User: A leucine on a helix of the DUF3168 domain-containing protein lies amid the site where this nanobody is modelled. How does the interface begin?
Target sequence: MNLSDVSGIVYNRVLANLPVEITPDRFVIASGGLPDDTTEKPGLILTHNPGPWAITTLGGEGVCRRRLRTGNVFLQVRTPAQYGMDTLSIDIADRLARLFEGIWQDRPLIYTDVDVRYQGRDNSWFLTNTVITYEFEEIY
Starting nanobody: EVQLVESGGGLVQTGDSLRLSCAASGSLASATVSAWFRQAPGKQRELVARVFSSGETGYADFAKVRFTISRDTAKQTVYLQMSSLRPEDTAVYYCAVFIGAAQYWGQGTQVTVSS

Structure prediction before any mutation:
């Protein structure tokens, strides 16, 4: 498993359990924003933020080493502010967070923490993030 | 690398039923989501119905009672059964398949409902 696989693994898990408010054409990996730049429909943006790593191998020297890779994946929920309530973006983000709690791990990718962080209003959008902390062991 | 071809569209009268088919030239079984969208003249494309790989379905509010999505992975086909058709259902209907972040779209089939 490589660091570049993380976004795809998380994307697939969310897509297979996508909340009804987010249509699949409005769930994107952050490479250019949402299709159809409209403020009338909810959207979901996945952003991957790799973190630091540490060597986990004890003792022996050799060709194969192990390291712990860590980082965050952000699922930004955007709901149109014209609906008048910010609770929809929070509710969607909370439902997304439940996909990564307990036994829902995608080995060798392990989800170590999940948090919901309301970001407030940005012009036409209410914004709330589901923040997923992950780790996996890499042999190099 | 998946090609989608819609069929079954046409001109019908208010109250009629119509079944749309979407033939896939590939691994429909590997699709995370299969969906039908529609686009009426001068309007934005909108979701009609979707089906997950689990078999769970979802519908837009206008479709919940009148439309049924299904898929047959053995025949590599996604269906949309439409009943009690209304003039406001007139649109080009598109099949879409989502395999991870990859999206595959058909060219669409016209459905026209006369009063």
């Amino acid at each position: 498993m490589n660091l570049s696989d993380v976004s795809g693994i998380v994307y697939n898990r969310v897509l297979a359990n996508l909340p009804v408010e987010i249509t699949p054409d409005r769930f994107v990996i952050a490479s250019g924003g949402l299709p159809d730049d409209t403020t009338e429909k909810p959207g979901l943006i996945l952003t991957h933020n790799p973190g630091p790593w540490a060597i986990t191998t004890l003792g022996g020297e050799g060709v194969c080493r192990r390291r712990l890779r860590t980082g965050n994946v952000f699922l930004q929920v955007r709901t149109p502010a014209q609906y008048g309530m910010d609770t929809l973006s929070i509710d969607i983000a909370d439902r997304l967070a439940r996909l990564f709690e307990g036994i829902w791990q995608d080995r060798p990718l392990i989800y170590t923490d999940v948090d919901v962080r309301y970001q407030g209003r940005d012009n036409s959008w209410f914004l709330t993030n589901t923040v997923i902390t992950y780790e996996f062991e890499e042999i190099y | 690398e998946v090609q989608l071809v819609e069929s079954g569209g046409g001109l019908v009268q208010t109250g009629d039923s119509l079944r749309l088919s979407c033939a896939a030239s590939g691994s429909l079984a590997s699709a995370t989501v299969s969906a039908w969208f529609r686009q009426a003249p001068g309007k934005q494309r909108e979701l009609v119905a979707r089906v997950f790989s689990s078999g769970e379905t979802g519908y837009a509010d206008f479709a919940k009672v009148r439309f049924t999505i299904s898929r047959d992975t053995a025949k590599q086909t996604v269906y949309l059964q439409m009943s009690s058709l209304r003039p406001e259902d007139t649109a080009v209907y598109y099949c879409a398949v989502f395999i991870g972040a990859a999206q595959y779209w058909g060219q669409g089939t016209q459905v026209t409902v006369s009063s």

Expert: That leucine is L15, numbering sequentially along each chain rather than by an antibody scheme. The site spans the target's helical residues Y11 to N17 and loop residues including L18, P19, T23, P24 and D25. The binder covers it with all three CDRs and part of its framework. All structures and binding effects here are model predictions, and experiments might show something different. Each mutant is compared with the template, the best design so far.

User: What do R50F and F52E do in the binder's CDR2?

Expert: Predicted binding is greatly reduced. R50 hydrogen-bonds to the target backbone at L18, P19 and I22, while F52 rests against A16 and L18. Phenylalanine cannot make those bonds, and glutamate brings charge to a nonpolar contact. Either could be responsible, and the mutant has no reliable placement to inspect.

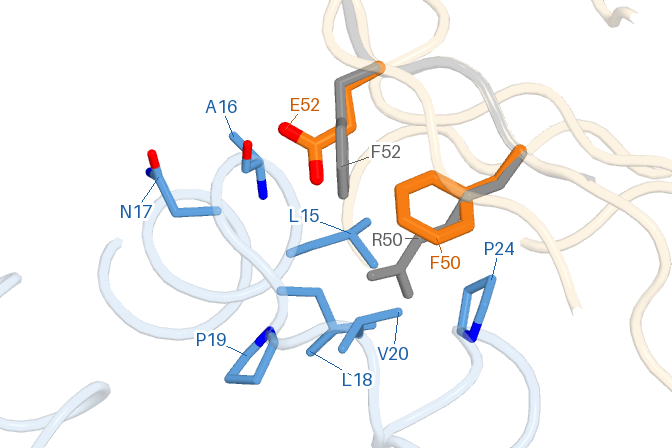
R50F and F52E overlaid on the template's pose near target L15 to V20, with old side chains gray, new ones orange and target residues blue. Only one of the repeated predictions is pictured each time, with dashes for its possible hydrogen bonds; the text goes by what most predictions agree on, which may be fewer bonds.

User: And F52Y, with G100L in CDR3?

Expert: This mutant comes out behind in the prediction, with its position uncertain. Tyrosine adds a hydroxyl to the ring that meets target A16 and L18. Binder G100 only grazes Y11, N12 and L15, so leucine might be crowded there, but the two effects cannot be separated.

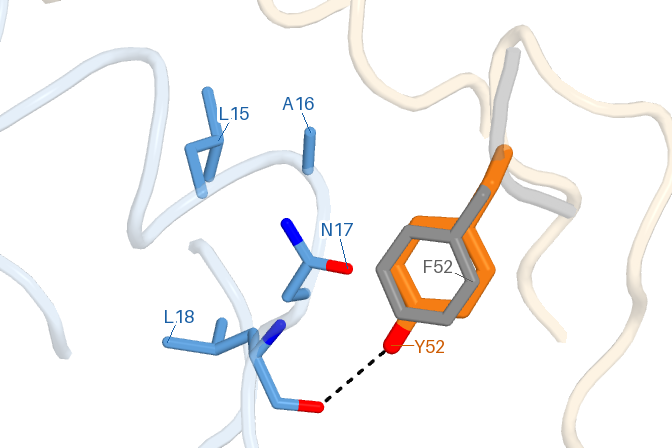
F52Y beside target L15, A16, N17 and L18.

User: What about F98L and G100A, both in CDR3?

Expert: The predicted effect is strongly negative. The binder's F98 lies against target P24 and D25, and aromatic rings often stack well on proline. Leucine gives up that flat face, while alanine adds a methyl near the helix. Without a dependable pose, neither swap can be singled out.

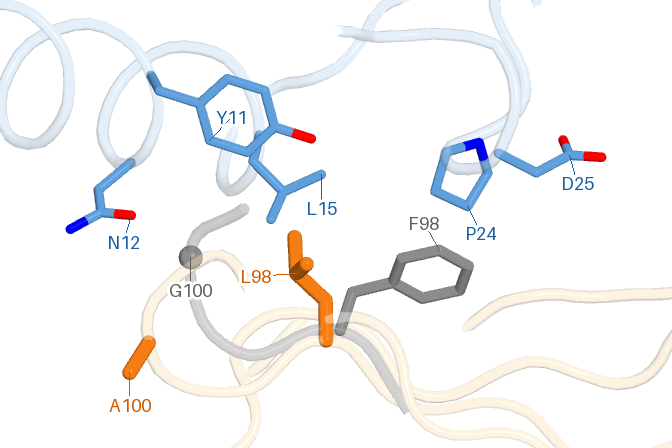
F98L and G100A overlaid on the template's pose, with target Y11, N12, L15, P24 and D25.

User: How does F98N fare alone?

Expert: It falls far behind in the prediction and finds no settled position. This time the loss belongs to one swap. Small, polar asparagine probably cannot replace the ring's broad contact with target P24 and D25.

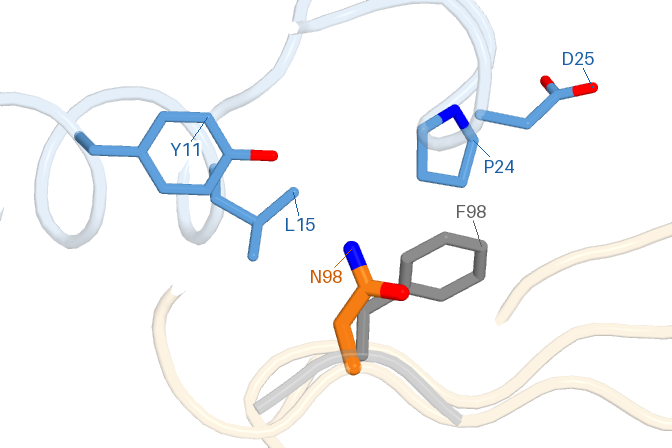
F98N overlaid on the template's pose near target Y11, L15, P24 and D25.

User: What happens with T32L in CDR1, plus F52A?

Expert: Predicted binding is improved, and this becomes the template. Where T32 met target L15 and A16, L32 meets N12 and L15, plausibly giving the helix a more hydrophobic partner. A52 only brushes A16 and loses the contact with L18. The ring at 52 is therefore dispensable here, though either swap could supply the gain.

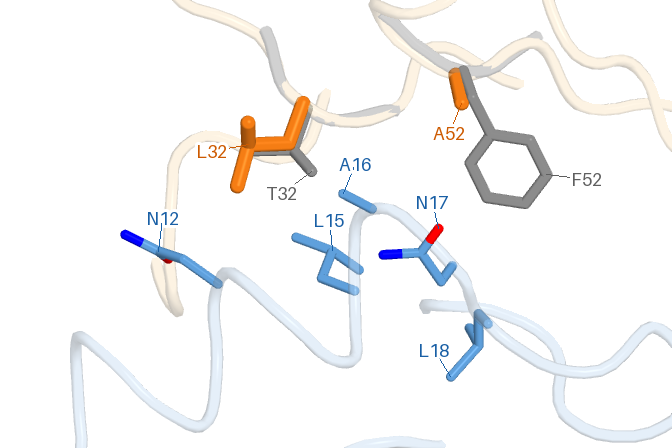
T32L and F52A beside target N12 and L15 to L18.

User: What about F98T with Q103K, also in CDR3?

Expert: Predicted binding drops sharply, and no trustworthy pose emerges. Binder Q103 has only a glancing contact with target P24 and D25, and lysine could in principle pair with the aspartate. Any such benefit fails to show. Losing the ring at 98 is the likelier cause, given F98N.

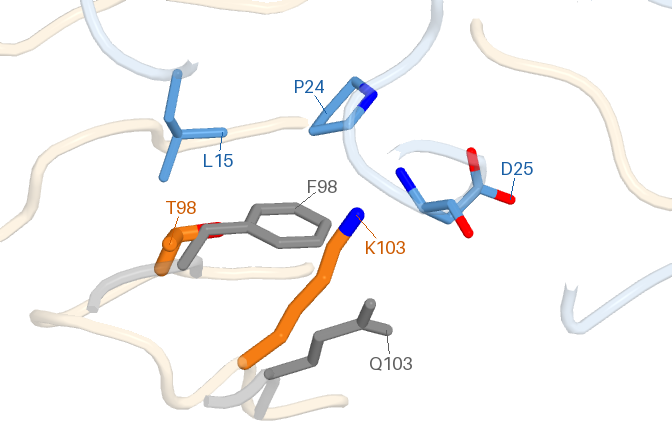
Q103K and F98T overlaid on the template's pose near target L15, P24 and D25.

User: And V33T in CDR1, with A101L in CDR3?

Expert: The pair comes out far behind in the prediction. Binder V33 now touches both L15 and P24, and threonine puts a hydroxyl into that nonpolar spot. A101 sits against target Y11, where leucine may be too bulky. Both explanations are tentative because the mutant's placement is unresolved.

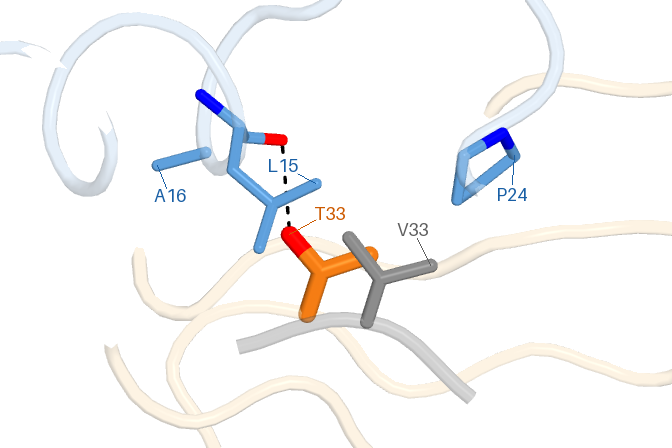
V33T with target L15, A16 and P24.

User: What does F98G do by itself?

Expert: Its predicted effect is large and negative, with no clear docking position. Glycine removes the whole side chain that covers target P24 and D25, and may also loosen CDR3.

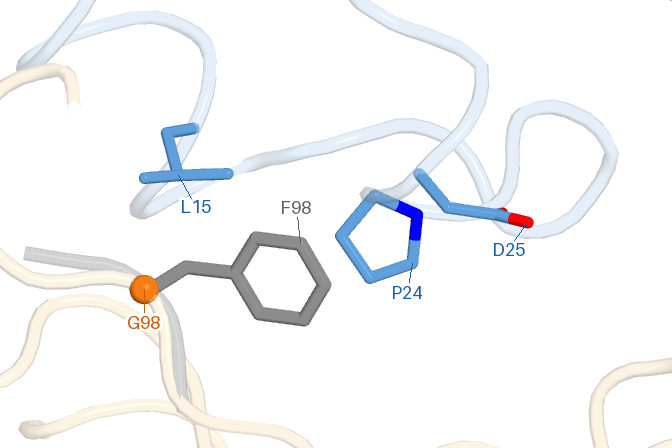
F98G overlaid on the template's pose near target L15, P24 and D25.

User: How about S30R in CDR1, with F98W?

Expert: This mutant comes out ahead in the prediction, and both swaps carry forward. W98 keeps target P24 and D25 and also reaches L15, linking loop and helix with its larger ring system. Neither serine nor arginine at 30 contacts the target consistently, so tryptophan is the likelier contributor, though it is not isolated. The gain comes despite two framework losses: binder R45's backbone hydrogen bond to K41 and binder W105's contact with D25.

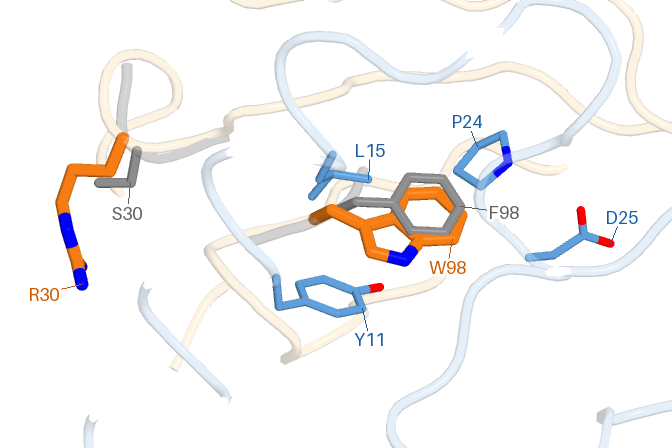
F98W and S30R, with target Y11, L15, P24 and D25.

User: What follows from L32K and A52Y?

Expert: Predicted binding is much reduced, leaving the pose in doubt. Lysine places a charge where L32 lies against target N12 and L15. Tyrosine restores bulk near A16, with a polar tip. Either may fit poorly.

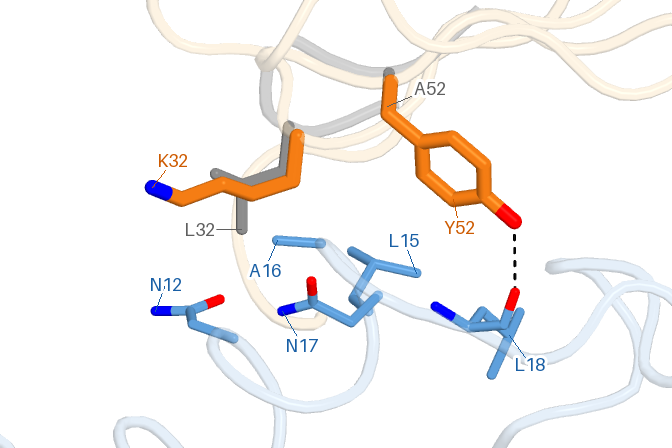
L32K and A52Y beside target N12 and L15 to L18.

User: And L32I with A101S?

Expert: The predicted effect is positive, making this the new template. I32 keeps target N12 and L15 and adds A16, so its branching may suit the helix surface better. S101 stays small and meets Y11, as alanine did. The contacts point toward isoleucine, but serine may share the credit.

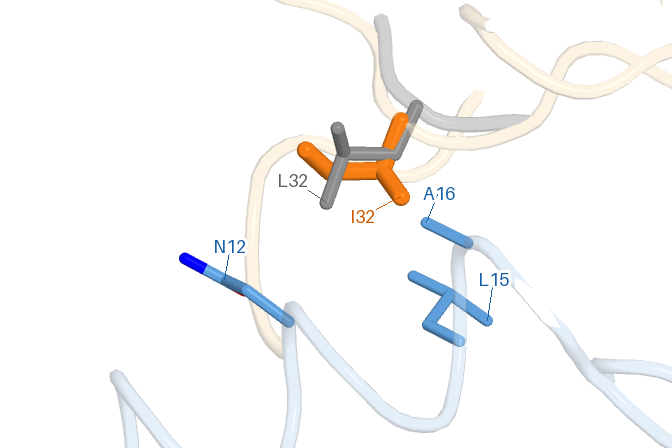
L32I against target N12, L15 and A16.

User: What do V33I and R50Y do together?

Expert: They put the mutant far behind in the prediction, without a credible placement. Isoleucine adds a carbon where V33 fits against target L15 and P24. R50 here leans on L18 and bonds to the backbone of L18, P19 and I22, an arrangement a rigid tyrosine is unlikely to reproduce. Either swap could account for the loss.

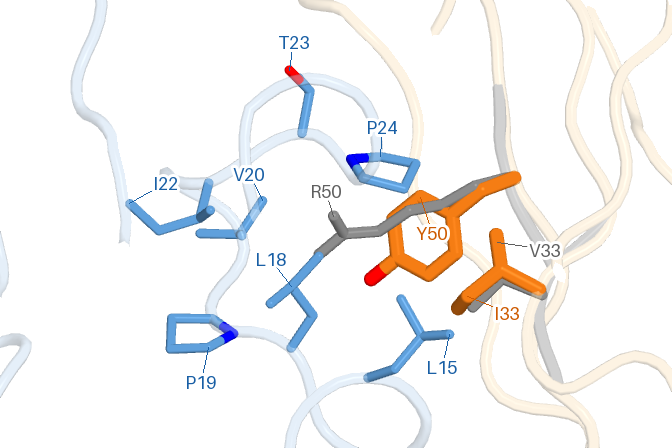
R50Y and V33I overlaid on the template's pose, with target L15, L18 to V20 and I22 to P24.

User: What about V33L with G100A?

Expert: Predicted binding is reduced by a wide margin. L33 still touches target L15 and P24. A100 skims only N12, where glycine also skimmed Y11 and L15, and binder W98 loses D25. Added bulk at either position may nudge CDR3 out of place, although such modest contact changes do not fully explain so large a drop.

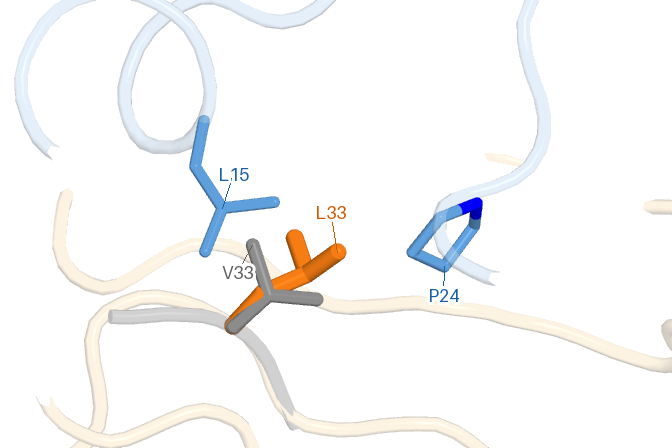
V33L with target L15 and P24.

User: How does A52L fare alone?

Expert: It comes out ahead in the prediction and joins the template. Alanine hardly reached target A16, whereas leucine settles against N17, perhaps filling space at the end of the helix. Meanwhile binder R50 loses its side-on contact with L18 and its bonds to P19 and I22, keeping only the bond to L18's backbone. Those lost contacts are apparently not all essential.

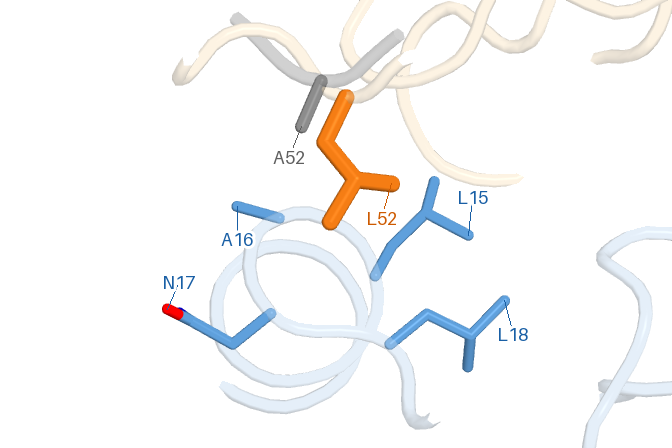
A52L beside target L15, A16, N17 and L18.

User: And R50G with W98G?

Expert: The predicted effect is heavily negative, with no convincing pose, so the template stays. The binder loses R50's bond to target L18 and W98's cover over L15, P24 and D25. Glycine at 98 was already costly alone, so this says little about R50 itself.

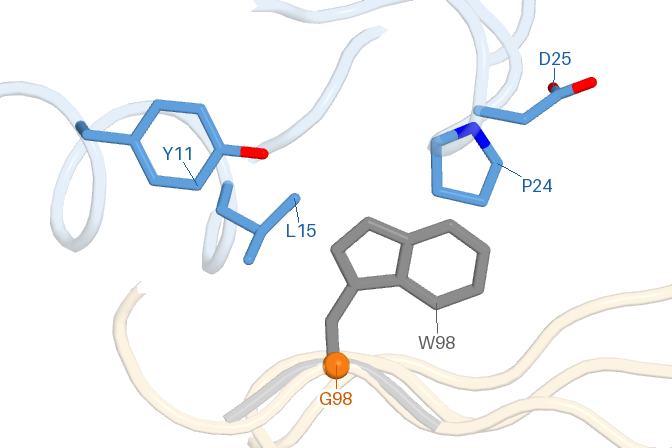
W98G overlaid on the template's pose near target Y11, L15, P24 and D25.

User: Which design is best overall, and what does this target want?

Expert: The best carries S30R, T32I, F52L, F98W and A101S. Its predicted binding is greatly improved over the start, and its interface is modelled with confidence.
Final nanobody: EVQLVESGGGLVQTGDSLRLSCAASGSLARAIVSAWFRQAPGKQRELVARVLSSGETGYADFAKVRFTISRDTAKQTVYLQMSSLRPEDTAVYYCAVWIGSAQYWGQGTQVTVSS

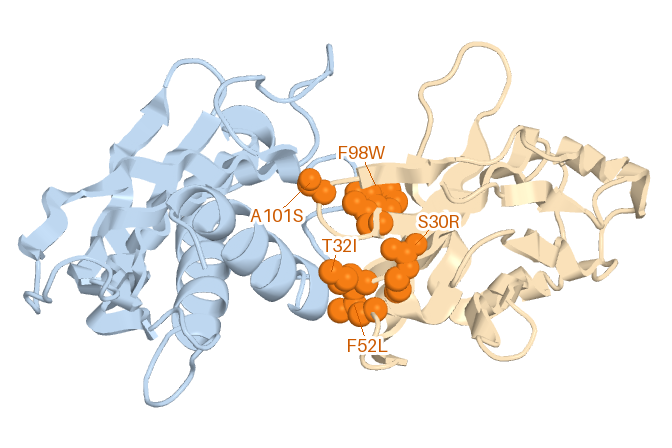
The final complex, with the target pale blue, the binder pale orange and side chains that differ from the start as orange spheres.

The predictions most clearly favor a large aromatic at binder position 98, with tryptophan spanning target L15, P24 and D25. Every mutant with a smaller, nonaromatic residue there falls far behind. Along the helix they favor aliphatic side chains: I32 against N12, L15 and A16, V33 between L15 and P24, and L52 against N17. Framework F37 and L47 cover the target's T23 to D25, though neither is varied.

On weaker evidence, since these positions change only in paired swaps, they favor keeping R50 for its backbone hydrogen bond, glycine at 100 and a small residue at 101 beside Y11. With the same caution, the things to avoid are lysine at 32, glutamate or tyrosine at 52, and a larger or more polar residue at 33.